Substitutions in a nanobody designed against a DUF3224 domain-containing protein

The starting design is a 121-residue nanobody (VHH), modelled with its CDR loops against a largely hydrophobic surface of a DUF3224 domain-containing protein from Eubacteriales. All structures and effects described here are computed, not measured, and real binding may differ. Residues are numbered sequentially along each chain, not by an antibody scheme.

Target: MVDGKYSIVMQTPMGPVNGTLTLKTDGERLSGILEAMGGRHPFTGGTVRGDECTFTSVFQTPLGKIQLSVKGLIQGDAFRATARTQMGVITALGKRVHSGGQRKG

Starting design: QVQLQESGGGLEQPGGSLRLSCATSGVIFFIRELGWYRQAPGKQRELVATFLSGGRIEYADFVEGRFTISRDNAKNTVYLQMNGLRPEDTAVYYCHAAFRFSTTGRRYDYWGQGTQVTVSS

Structure prediction before any mutation:
């Protein structure tokens, strides 16, 4: 089951970026929200098969259509993903955020 | 879509300070360069300061330590703190982002509308 919230680090050309990824499934359909760099980036139309997640999209920009292909893998609490576009590749590593309140004593 | 919106320009006296801001939006995760250029009347557009891939910062020689570039990834904003202003700093300052399409190898540059900085003589 891939549903949940993940604390991730994305490796961008400008350096590492922290983010929060929330994933939700409905059967084999995948949706989610990436919160990073002061923004919220929702997506729908992804696919989940077991521990593997995929999402593809086309963004309209002033530079033309940007194709995005994301492939992710969740193994236990570990999250790994690669996002590929015509502008480059971003990798992400992360870990499931477990609920249960503050760890502080 | 990538949008660059500058603010913070204005009129200052020599020795004064200004802080420029550039809000960025869109596909900013793939930006390879993000920074500031300027263009004075009758002159070519020139680099002021920029972040490069790998997080390095480059300043033009004429900055001479007077300007500092910074960014706030949480607010998706890049700043240029300008101190010790001189009349020669009078120009339109442009926020700049650079991208590269891996499928074609082409580099693309994206520019804001610019903000005027005027330093009285």
């Amino acid at each position: 089951m891939v549903d949940g919230k993940y604390s991730i680090v994305m490796q961008t050309p400008m350096g590492p970026v922290n983010g929060t990824l929330t994933l939700k499934t409905d059967g084999e359909r995948l949706s989610g929200i990436l919160e990073a760099m002061g923004g919220r980036h929702p997506f729908t139309g992804g696919t989940v098969r077991g521990d593997e997640c995929t999402f593809t999209s086309v963004f309209q920009t002033p530079l033309g259509k940007i194709q995005l292909s994301v492939k992710g893998l969740i193994q236990g609490d570990a999250f790994r993903a690669t996002a590929r576009t015509q502008m480059g590749v971003i990798t992400a590593l992360g870990k499931r955020v477990h609920s249960g309140g503050q760890r502080k004593g | 879509q990538v949008q660059l919106q500058e603010s913070g320009g204005g009129l200052e006296q020599p020795g004064g300070s200004l802080r420029l801001s550039c809000a960025t939006s869109g596909v900013i995760f793939f930006i390879r360069e993000l920074g500031w250029y300027r263009q004075a009347p009758g002159k070519q557009r020139e680099l002021v300061a920029t972040f490069l891939s790998g997080g390095r910062i480059e300043y033009a020689d004429f900055v001479e330590g007077r300007f500092t570039i910074s960014r706030d990834n949480a607010k998706n904003t890049v700043y240029l703190q300008m101190n010790g202003l001189r009349p020669e700093d009078t120009a339109v300052y442009y926020c700049h982002a650079a991208f590269r399409f891996s499928t074609t190898g082409r580099r693309y540059d994206y520019w804001g509308q610019g903000t005027q900085v005027t330093v009285s003589s």

In CDR1, binder F29 lies against target M10, L34, A36, M37, H41 and I90, and binder F30 against target T85, M87, G88 and I90. CDR2 meets the target loop carrying P13 and M14, while CDR3 covers target P62, L63, I66, Q86 and M87. Each mutant is compared with the parent sequence, meaning the best design up to that point. Substitutions always refer to the binder.

Swapping in L34R is predicted to leave the nanobody a weaker binder. This CDR1 leucine only grazes target M14, and the mutant cannot be placed reliably on the target. A charged side chain may be poorly accommodated where leucine supports the loop.

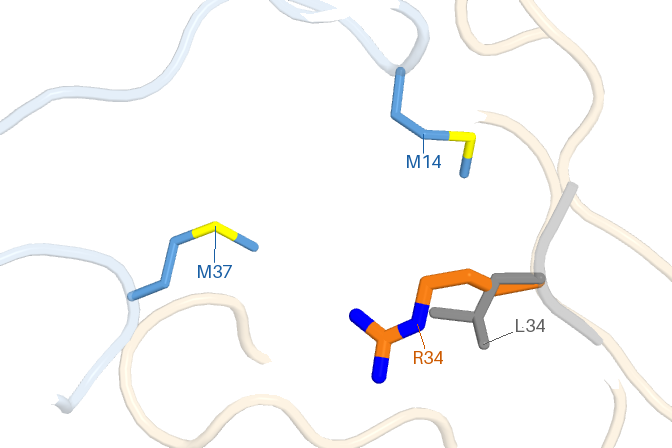
L34R laid onto the parent pose near target M14 and M37, with the old side chain gray, the new one orange and target residues blue. The close-ups each come from a single predicted structure, whose polar contacts are dashed; only those that persist from model to model count as bonds in the text.

The predicted outcome for E58D is a wash, and the parent sequence is kept. E58 in CDR2 has no lasting contact with the target, so a shorter acid plausibly costs little, although the mutant's pose is uncertain.

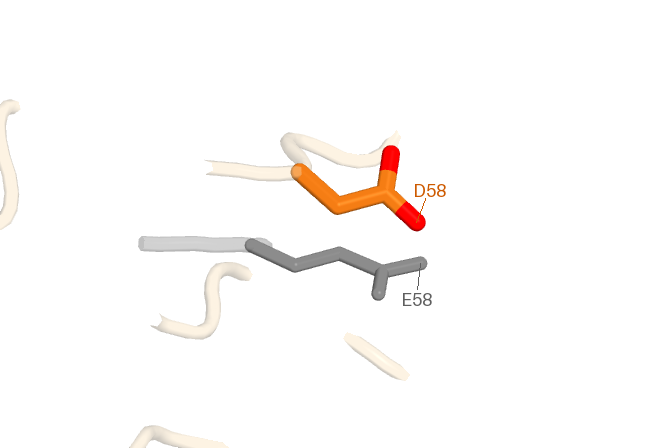
E58D, with no target residue close enough to be drawn.

In the model, the L34M mutant seems to bind less strongly than the parent sequence. The light contact with target M14 gives way to an uncertain pose. Since methionine is nonpolar, charge cannot explain both losses at this position, and the branched shape of leucine may be what matters.

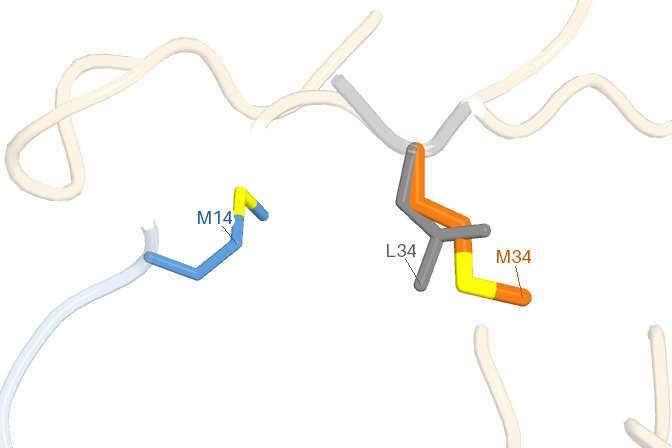
L34M laid onto the parent pose beside target M14.

Introducing F29A is expected to lower binding. The CDR1 phenylalanine spans target M10, L34, A36, M37, H41 and I90, and no dependable pose remains without it. A methyl group is probably too small to cover this mostly nonpolar patch.

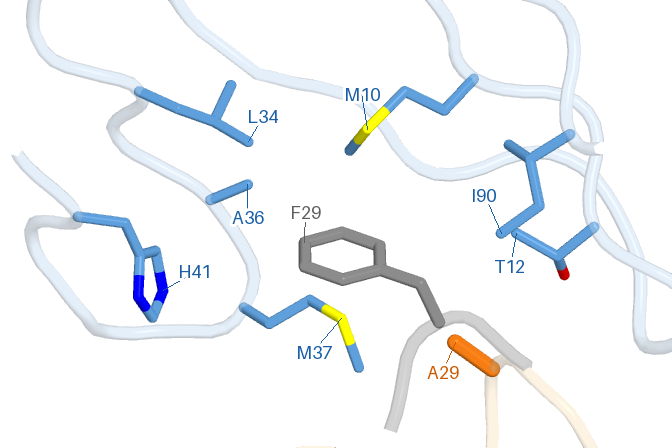
F29A among target M10, T12, L34, A36, M37, H41 and I90.

The Y108K complex is predicted to be less tight than that of the parent sequence. Y108 in CDR3 rests against target L63, whereas the lysine mutant has no settled placement. A flexible, charged chain is likely a poorer partner for leucine than an aromatic face.

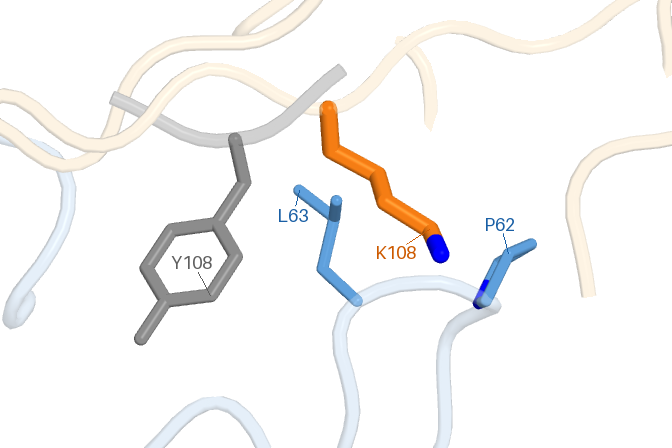
Y108K near target P62 and L63.

Set against the parent sequence, F101G shows inferior computed binding. F101 in CDR3 contacts target L63, I66, Q86 and M87, and the mutant's position is unresolved. Glycine removes the side chain and may also loosen the loop.

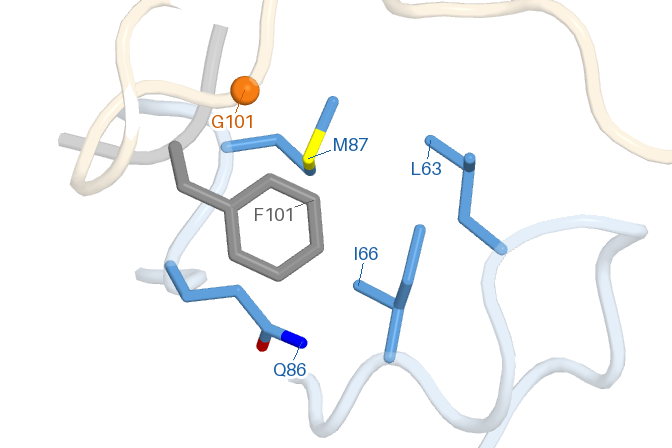
F101G near target L63, I66, Q86 and M87.

Swapping in R100D is expected to give a weaker binder, whose pose is uncertain. R100 in CDR3 only brushes target Q86 and M87, so direct contacts explain little. Reversing the charge might disturb the loop itself.

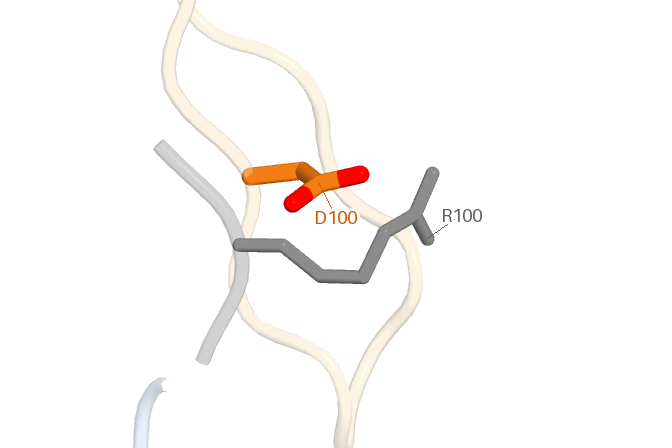
R100D, with no target residue within drawing range.

For G55P, the predicted outcome is a loss. G55 in CDR2 makes slight contact with target M14, and the mutant is not docked with confidence. Proline restricts the backbone and could displace neighbouring binder G54, which forms a backbone hydrogen bond with target P13.

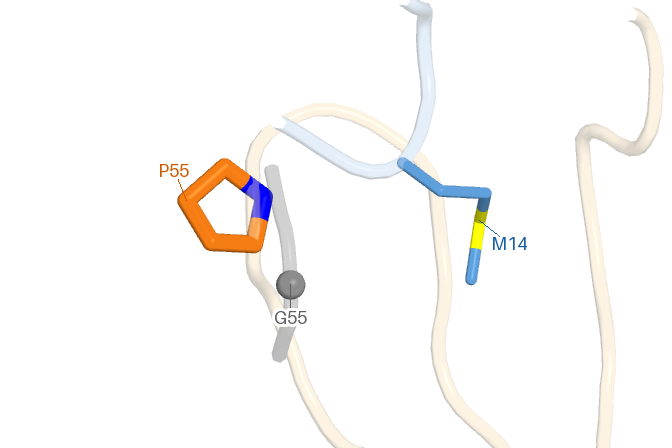
G55P beside target M14.

The S102T mutant appears in the model to bind more strongly, and it becomes the parent sequence. Serine and threonine at this CDR3 position make the same hydrogen bonds to the backbone of target Q86, while binder Y110 loses contact with target P62. The contacts do not account for the gain, but β-branched threonine may steady the backbone in its bonding arrangement.

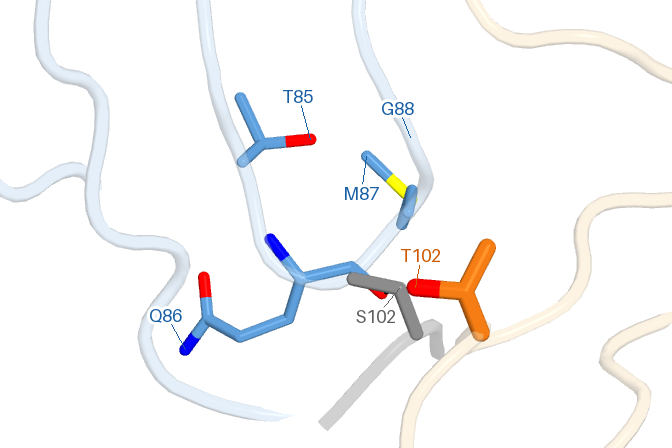
S102T alongside target T85, Q86, M87 and G88.

Introducing E33D is predicted to lower binding sharply. E33 in CDR1 is only marginally in contact with target M14, yet the mutant has no trustworthy pose. Charge is conserved, which suggests a need for the length of glutamate, although the contacts do not show why.

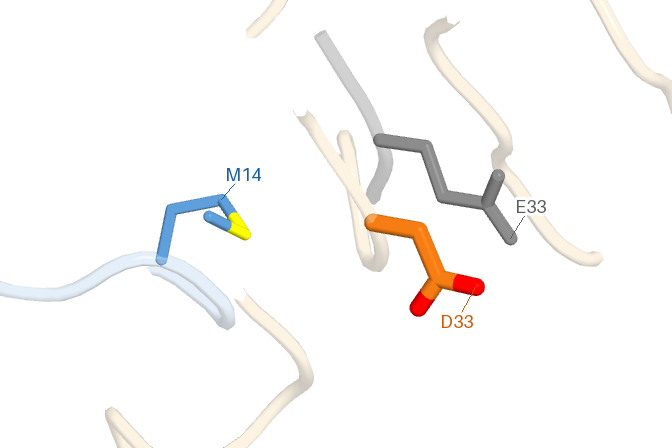
E33D near target M14.

The Y108W complex is computed to be tighter, and this mutant becomes the parent sequence. Tyrosine reaches only target L63, whereas tryptophan spreads across target T61, P62, L63, I66 and M87. Binder R106 also gains contact with target L63, while binder F101 loses target M87 and binder Y110 loses target L63. The broad indole ring probably covers this nonpolar patch well enough to outweigh those losses.

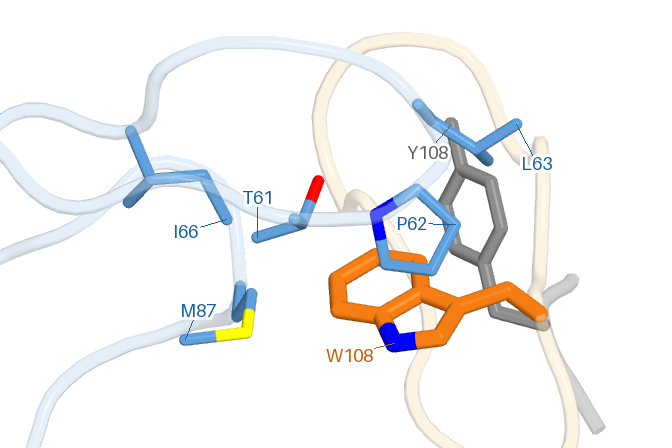
Y108W against target T61, P62, L63, I66 and M87.

Compared with the parent sequence, I31V is indistinguishable in predicted binding and is not retained. Both CDR1 residues skim target P13 and M14. Valine keeps the β-branch, and the missing methyl group apparently contributes little.

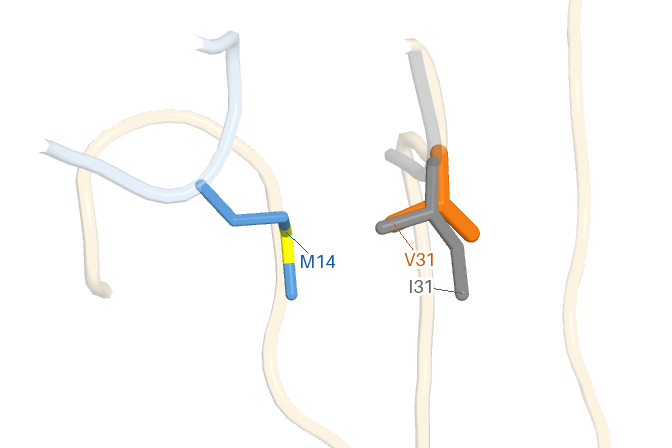
I31V beside target M14.

Swapping in I28L, L52M and F101I together is predicted to give a stronger binder, and all are carried forward. Position 28 in CDR1 stays against target M37, and position 52 in CDR2 remains at the fringe of target M14. I101 keeps target I66 and Q86 but gives up L63, while binder V27 gains target F59. A smaller residue at 101 may fit better alongside W108, but the gain cannot be assigned to any one substitution.

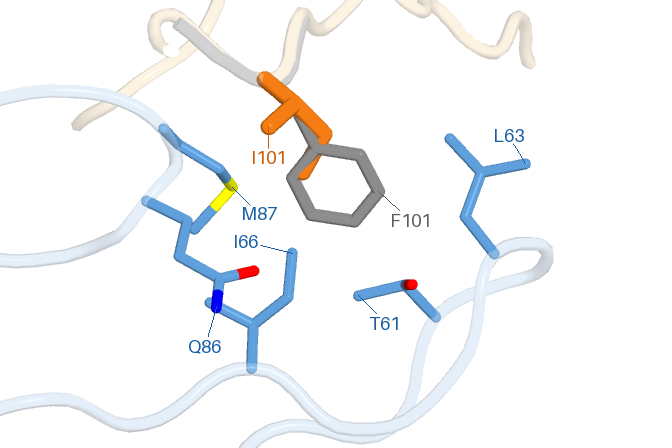
F101I near target T61, L63, I66, Q86 and M87.

The computed outcome for W108Y is a large loss. Tyrosine holds target L63 but relinquishes T61, P62, I66 and M87. Contacts from binder V27 to target F59 and from binder R106 to target L63 also disappear. This reversal supports the inference that the larger ring matters, perhaps more so now that position 101 is smaller.

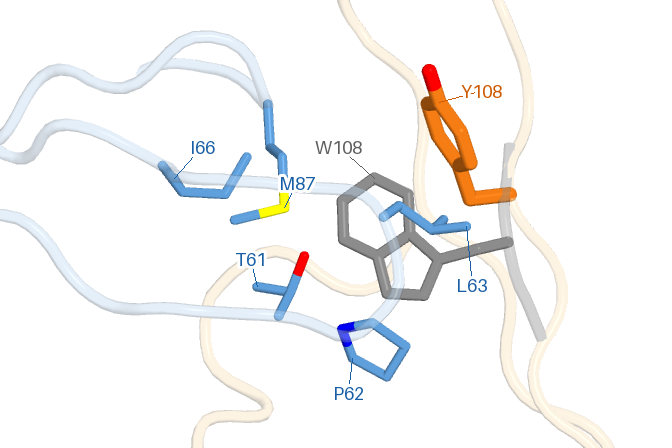
W108Y near target T61, P62, L63, I66 and M87.

The mutant combining L28I, I31L and F99V seems, by prediction, to bind far less strongly than the parent sequence. Position 28 still meets target M37, and position 99 in CDR3 still meets target M87. However, I31 sits firmly against target M14 in this parent, whereas L31 only grazes P13 and M14, and binder W108 loses target M87. Looser packing around both methionines may be responsible, but the individual effects are not separated.

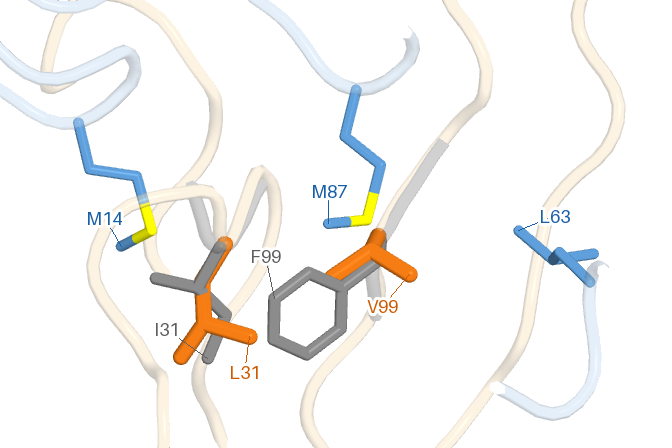
I31L and F99V with target M14, L63 and M87.

Introducing S53T is expected to leave binding essentially unchanged, and the parent sequence stands. The CDR2 serine lightly touches target P13 and M14, while threonine settles against P13. This closer contact brings no evident benefit.

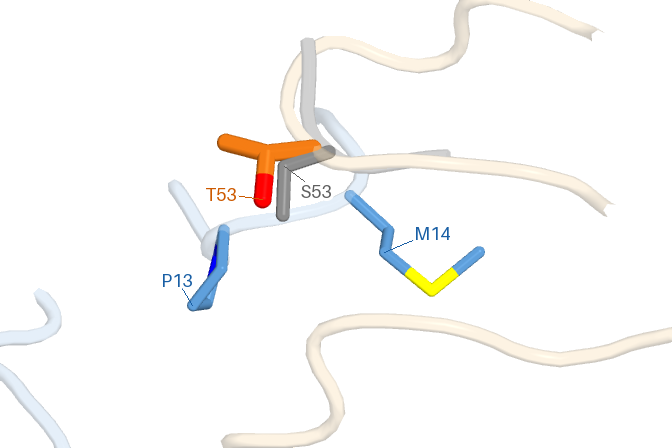
S53T beside target P13 and M14.

The G26N complex is predicted to be about as tight as that of the parent sequence, and the substitution is not kept. G26 in CDR1 brushes target H41, whereas asparagine has no persistent partner, and binder V27 loses target F59. These contacts therefore appear peripheral.

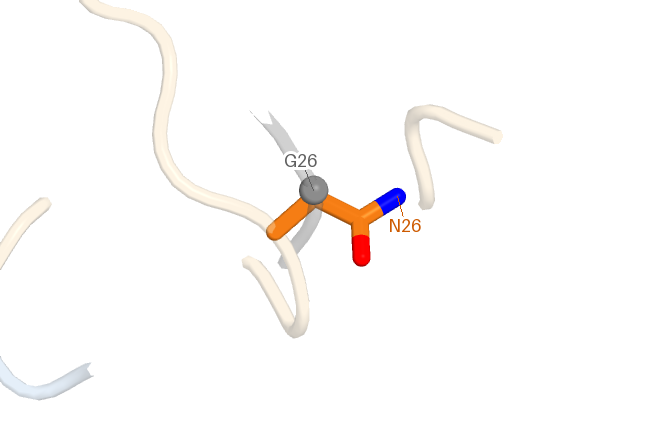
G26N, with no target residue near enough to be shown.

The best design overall carries I28L, L52M, F101I, S102T and Y108W. It is predicted to bind far better than the starting design, and its interface is modelled with confidence.

Final design: QVQLQESGGGLEQPGGSLRLSCATSGVLFFIRELGWYRQAPGKQRELVATFMSGGRIEYADFVEGRFTISRDNAKNTVYLQMNGLRPEDTAVYYCHAAFRITTTGRRWDYWGQGTQVTVSS

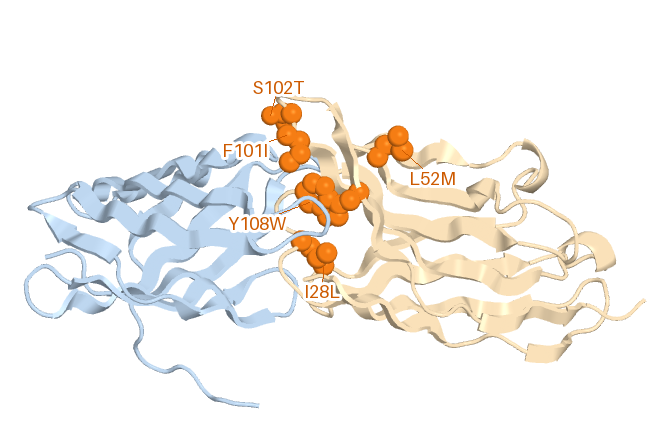
The final complex, with the target pale blue, the binder pale orange and side chains that differ from the start as orange spheres.

For this target, the predictions favor broad nonpolar coverage held in register by backbone hydrogen bonds. The clearest preference is for tryptophan at binder position 108, across target T61 to L63, I66 and M87. A large hydrophobic residue is also favored at 29, where phenylalanine covers the patch around target M10, A36 and M37. Position 101 suits a hydrophobic side chain against target I66, and threonine is preferred to serine at 102, bonded to the backbone of target Q86. Binder F30 beside target T85 and M87 to I90, and the bond from binder G54 to target P13, are present in both the starting and final designs but are untested.

The predictions disfavor stripping the side chain at 29 or 101, placing lysine or tyrosine at 108, and combining L28I, I31L and F99V. They also favor keeping binder E33, L34, G55 and R100, where every substitution tried lowers computed binding despite little direct contact. The changes tried at 26, 53 and 58, and valine at 31, are tolerated without a predicted gain.